The target was the COX assembly mitochondrial protein from Mucoromycotina.

Target sequence: MGKTVQESKANPMGDRSNELHALTRAEEEACNKAMKKAAIEYCQDSMKEFVQCSKEHNVTVMWTCRDKLKTMNNCLKGRTSREELDKLKLEKLMAKRAELAK

Starting binder sequence: SREELEALKARIREGLPQQRQAFKEVVAMVLYVDGVSDEIANQILDMIENAKTQDDVDAIIDLINQNIKDPILREFAVRMAEVFKANLKVLAQ

In silico complex, binder last:
């Protein structure tokens, strides 16, 4: 049991301090929505490449544009993982804590 | 030729599940970000899962156009649907 494990698990709970150190349900939903919007914006170039390829190849898109589709899908999946959502929640929580400590 | 058409159909059938999944995943993301209600989003996603004909996809496109407010997200979702529809069109020949 390391020093950091005890400290990382011992947070204020059950009052206004808990609200200051935890995200509300609405804040968590906003993080999820922001993550998905950011994912689409981050993957925009791969999305545009697929769209352009699809216009040039119409019926044969699934094999002619297959690598572009896979690149786009992998980009979107990578930017919408549970790990990415947890990062955004942590960033939001840390920003909320920093603002309230002013 | 007929031989070429049947070879094309076979390739489309082989890849269609992956294309349907990609279509569904991207549209699910677009619907969530645009803020479409869960009821409408689930209806659209179920329609994608069960789409077998061009008419099925046209109904999906209609709902996308009616419910997605962001024009960039809407255009992208419609483009994904048009690609899927084009493949169903070939399979119907």
């Amino acid at each position: 049991m390391g020093k950091t494990v005890q400290e990382s698990k011992a947070n204020p709970m059950g009052d206004r301090s808990n609200e200051l150190h935890a995200l509300t349900r609405a804040e968590e939903e906003a993080c999820n929505k922001a993550m998905k919007k950011a994912a689409i914006e981050y993957c925009q170039d791969s999305m545009k490449e697929f769209v352009q390829c699809s216009k040039e190849h119409n019926v044969t898109v699934m094999w002619t544009c297959r690598d572009k589709l896979k690149t786009m899908n992998n980009c979107l999946k990578g930017r919408t993982s549970r790990e990415e959502l947890d990062k955004l929640k942590l960033e939001k929580l840390m920003a909320k804590r920093a603002e309230l400590a002013k | 030729s007929r031989e070429e058409l049947e070879a094309l159909k076979a390739r489309i059938r082989e890849g269609l599940p992956q294309q349907r999944q990609a279509f569904k995943e991207v549209v699910a993301m677009v619907l969530y970000v645009d803020g479409v209600s869960d009821e409408i989003a689930n209806q659209i996603l179920d329609m994608i899962e069960n789409a077998k004909t061009q008419d099925d996809v046209d109904a999906i496109i209609d709902l996308i156009n009616q419910n997605i407010k962001d024009p960039i997200l809407r255009e992208f979702a419609v483009r994904m649907a048009e690609v899927f529809k084009a493949n169903l069109k070939v399979l119907a020949q």

No experiment underlies the structures or binding outcomes reported here; all are computed predictions.

## Mutant 1: V33→L

After V33→L in helix 1, the binder was predicted to hold the target far more tightly than the starting design did. Valine had rested against target K36, K37 and I40; leucine kept K36 and I40 and exchanged K37 for L76. Its longer nonpolar side chain probably filled this site better, although other contacts also shifted, including a new backbone hydrogen bond between binder Y32 and target K36. This mutant became the incumbent.

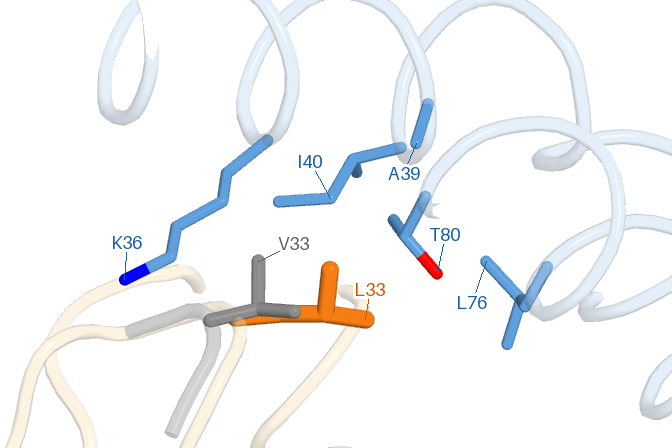
V33→L with the old binder overlaid on the new pose, showing the old side chain in gray, the new one in orange and target K36, A39, I40, L76 and T80 in blue. Dashes in these pictures mark polar contacts in a single prediction; the text follows the consensus of the predictions, so the two can differ.

## Mutant 2: Q18→E

With Q18→E in helix 1, predicted affinity held roughly steady. Glutamine had no stable partner, whereas glutamate formed a salt bridge with target R66. The cost of removing water from the charges, or contacts lost at binder I72 and F76, may have offset the pairing. The incumbent was retained.

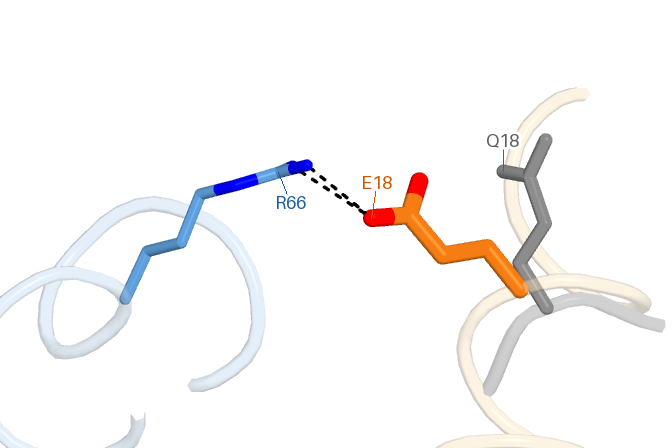
Q18→E beside target R66.

## Mutant 3: A86→D

The A86→D mutant had lower computed affinity than the incumbent. In helix 4, alanine had sat against target V59, but aspartate only grazed N58 and V59, and binder L8 and R11 lost target W63. A charge was probably ill suited to the nonpolar valine surface. The mutation was dropped.

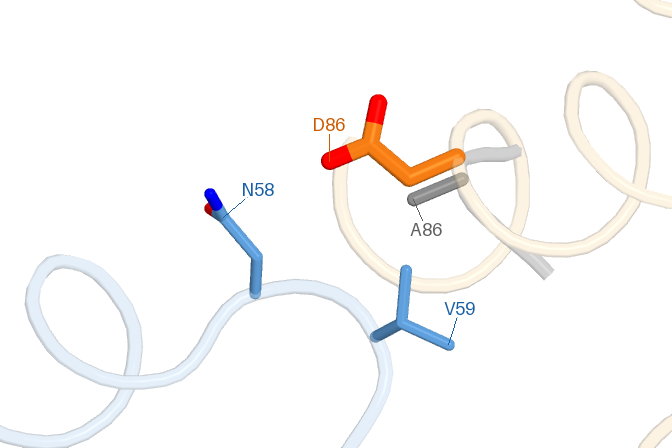
A86→D with target N58 and V59.

## Mutant 4: R11→G

R11→G in helix 1 was classed as affinity-reducing in the predictions. Arginine had lain against target W63; glycine made no lasting contact, and binder L8 also left that ring. Removing the side chain likely uncovered the tryptophan and may have loosened the helix. R11 was kept.

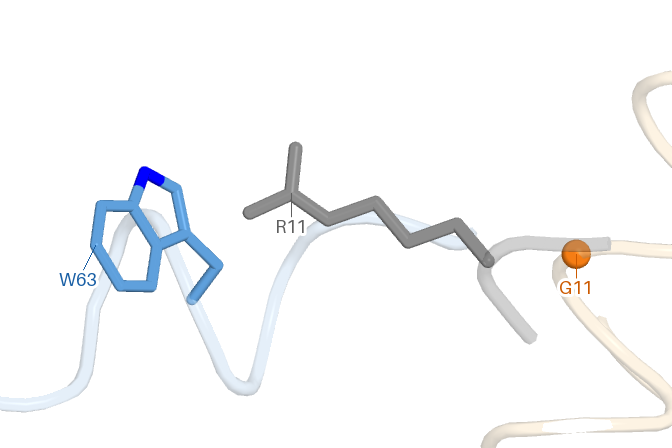
R11→G near target W63.

## Mutant 5: Y32→D

Modelling suggested that Y32→D in helix 1 left binding essentially unchanged. Tyrosine had hydrogen-bonded to target N32 and touched K36 and T80. Aspartate kept the backbone hydrogen bond with target K36 and added a salt bridge to it, which plausibly compensated for the missing ring. The incumbent stayed.

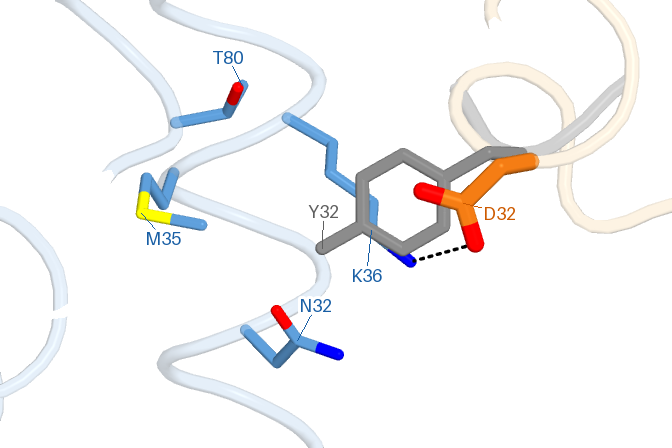
Y32→D among target N32, M35, K36 and T80.

## Mutant 6: A86→E

After A86→E, the binder was expected to grip the target more loosely than the incumbent did. The side-chain contact moved from target V59 to N58, and binder N87 lost its hydrogen bond to the target V59 backbone. Together with the aspartate result, this suggested that the site accommodated small, neutral alanine better than a larger acid. A86 was retained.

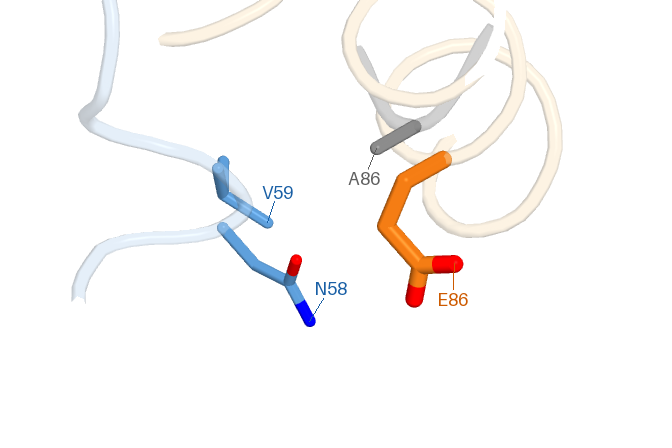
A86→E with target N58 and V59.

## Mutant 7: V83→S

When the binder carried V83→S in helix 4, its predicted affinity rose. Serine preserved valine's contact with target V61 and added a hydrogen bond to the backbone of target N58, while binder A22 gained target M62. Loops often leave backbone groups free for a hydroxyl, but reduced bulk could also have explained the gain. This mutant became the incumbent.

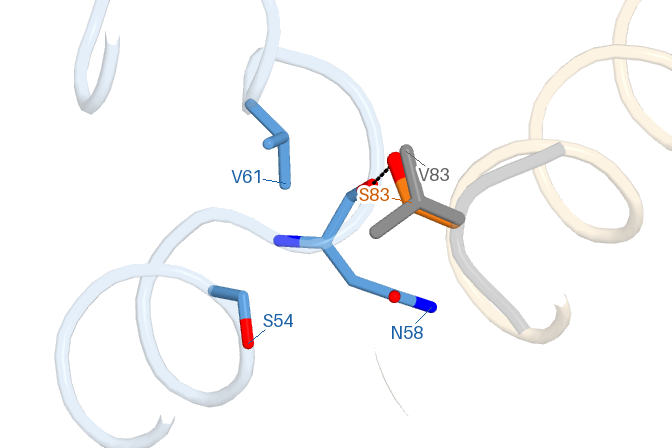
V83→S beside target S54, N58 and V61.

## Mutant 8: Q18→E

Q18→E, now alongside S83, gave computed affinity similar to the incumbent's. Glutamine had only brushed target M62; glutamate settled against it and again paired with target R66. That salt bridge thus appeared to add little in either background, and the mutation was not carried forward.

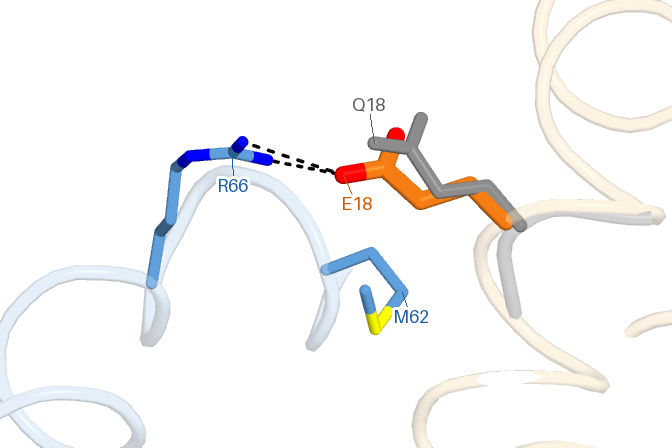
Q18→E with target M62 and R66.

## Mutant 9: F76→V

The predictions marked F76→V in helix 4 as affinity-enhancing. Phenylalanine had contacted target F50, L69 and M72, whereas valine met M47 and M72. Binder V26 also gained target M72, binder I72 reached target K48, and binder Y32 hydrogen-bonded to target N32. The smaller hydrophobic side chain may have let both helices seat more closely. This mutant became the incumbent.

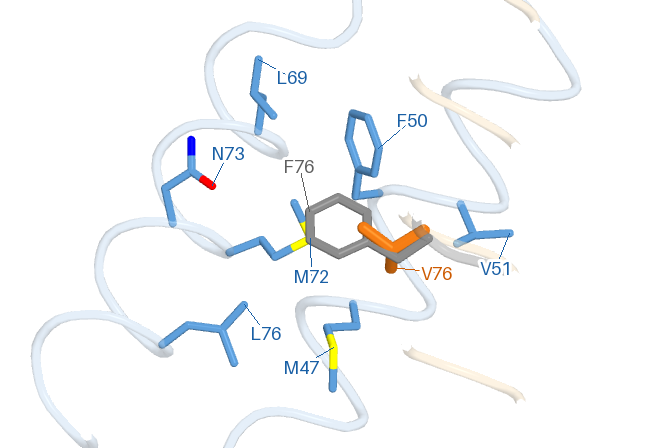
F76→V among target M47, F50, V51, L69 and M72.

## Mutant 10: L8→F

The expectation for L8→F in helix 1 was little change in binding. Phenylalanine retained leucine's contacts with target V59 and W63 and added T60. Leucine apparently already supplied enough nonpolar surface for this loop, and it was kept.

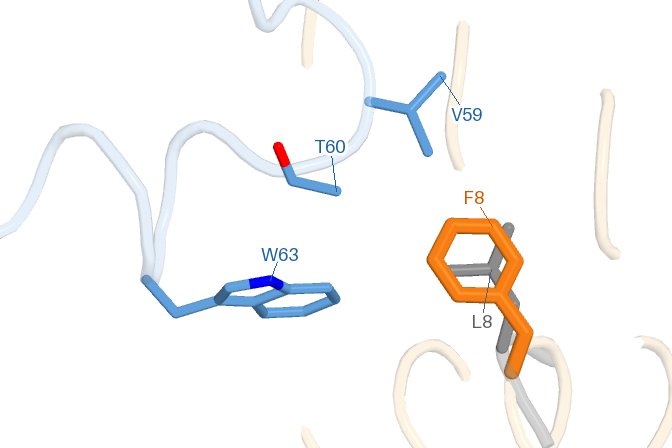
L8→F beside target V59, T60 and W63.

## Mutant 11: R11→F

After R11→F, the modelled binder held on about as tightly as the incumbent. Phenylalanine took over arginine's contact with target W63, although binder L8 lost target V59 and W63. Set against the glycine result, this implied that covering the tryptophan mattered more than positive charge. R11 remained.

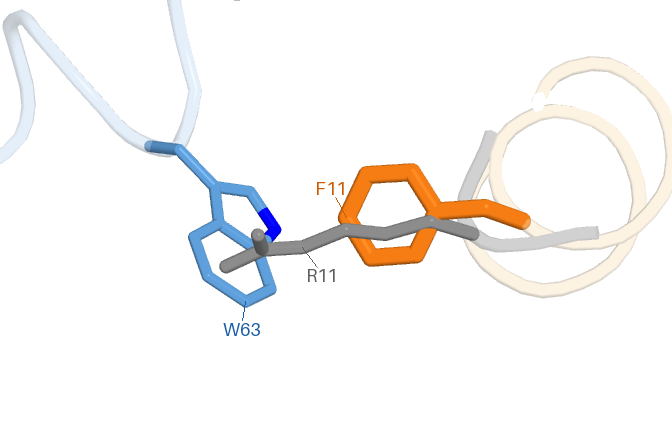
R11→F with target W63.

## Mutant 12: E75→A

With E75→A in helix 4, expected affinity stayed about level. Alanine still touched target V51 but could not reproduce glutamate's salt bridge to target K55. That charge pair therefore seemed dispensable, as is common where water competes for both partners. The incumbent was unchanged.

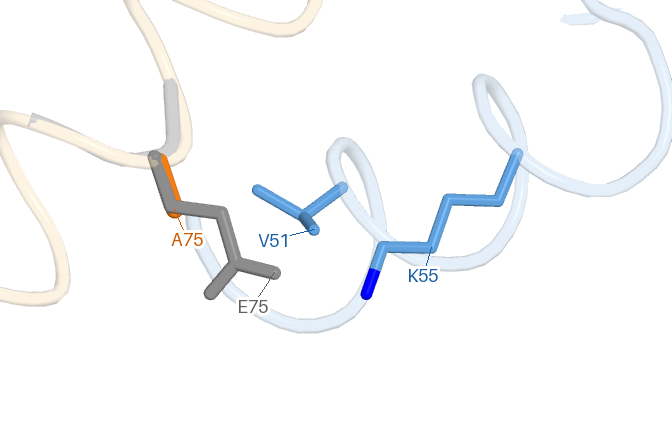
E75→A near target V51 and K55.

## Mutant 13: S83→A

The S83→A mutant resembled the incumbent in predicted affinity. Alanine kept target V61 but lost the hydrogen bond to the N58 backbone, while binder A86 gained target N58 and V59. Serine's advantage over valine thus probably owed more to size than to its hydroxyl, though the new contacts may have compensated. S83 was retained.

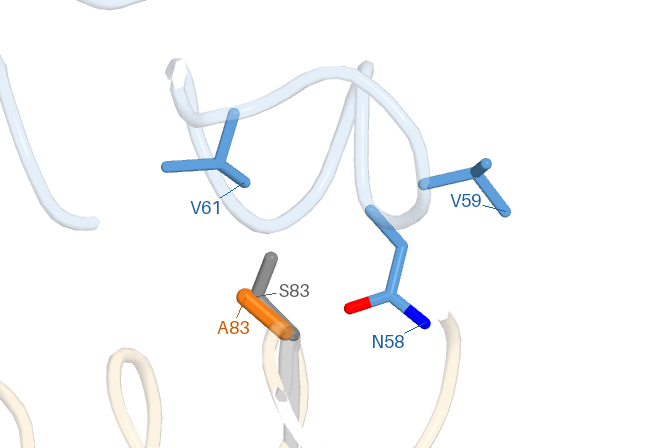
S83→A with target N58, V59 and V61.

## Mutant 14: M29→L

M29→L in helix 1 was computed to be roughly affinity-neutral. Methionine had spanned target L76 and K77, while leucine reached only L76, and binder V26 and Y32 also shed contacts. These losses did not explain the level outcome. The mutation was set aside.

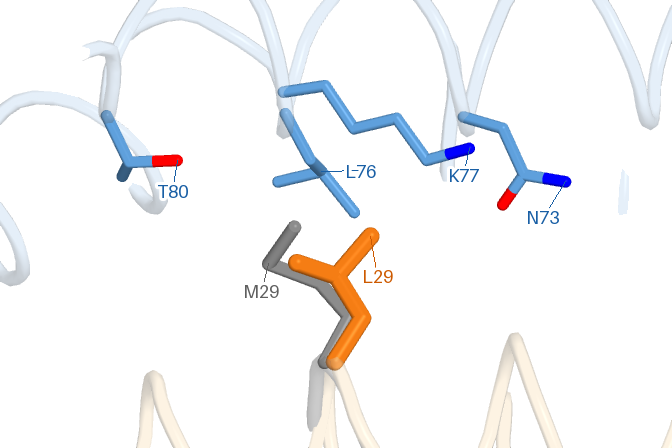
M29→L among target N73, L76, K77 and T80.

## Mutant 15: D70→Y

D70→Y, in a binder loop, was predicted to leave binding much as it was. Aspartate had scarcely reached target I40, whereas tyrosine leaned against it. Binder L33 and L73 already covered that isoleucine, so further contact may have been redundant. The incumbent stood.

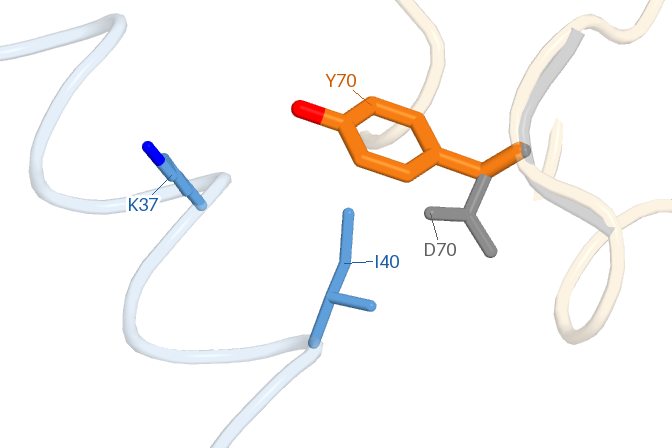
D70→Y beside target K37 and I40.

## Mutant 16: E82→K

After E82→K in helix 4, the binder was expected to hold the target about as firmly as the incumbent did. Both side chains made only glancing contact with target N58, which likely explained the tolerance for reversed charge. E82 was kept.

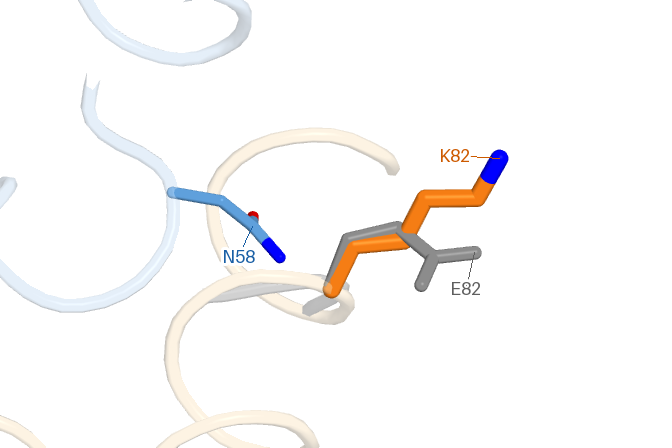
E82→K near target N58.

## Final design and target preferences

The best design combined V33→L, V83→S and F76→V. It had a confidently modelled interface and was predicted to bind far better than the starting binder.

Final binder sequence: SREELEALKARIREGLPQQRQAFKEVVAMVLYLDGVSDEIANQILDMIENAKTQDDVDAIIDLINQNIKDPILREVAVRMAESFKANLKVLAQ

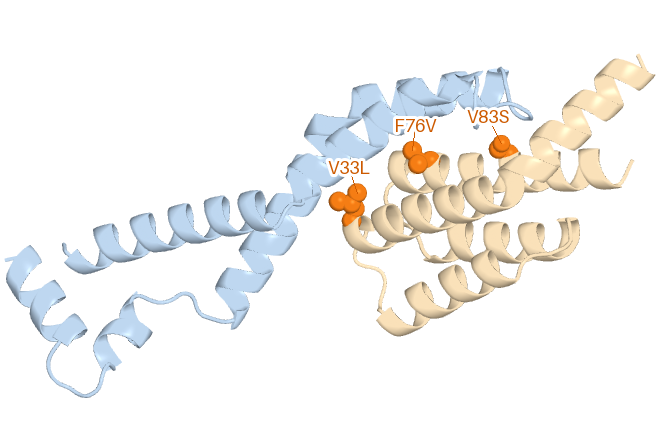
The whole final complex, with the target in pale blue, the binder in pale orange and side chains differing from the start as orange spheres.

The predictions favored well-sized side chains along binder helices 1 and 4. Against the target's helices, they preferred leucine to valine at binder position 33, facing target K36, I40 and L76, and valine to phenylalanine at binder position 76, facing target M47 and M72. Along the target loop from N58 to W63, they favored serine or alanine at binder position 83, a substantial side chain such as arginine or phenylalanine at 11, and accepted leucine or phenylalanine at 8. Binder L73 and M80 supplied further nonpolar contact, and binder R79 hydrogen-bonded to target S54 and N58, but these positions were not varied.

The choices to avoid, by prediction, were acidic residues at binder position 86, glycine at 11 and excess bulk at 76 or 83. Gaining or losing a salt bridge to target K36, K55 or R66 made little net difference, suggesting that fit mattered more than charge pairing for modelled affinity.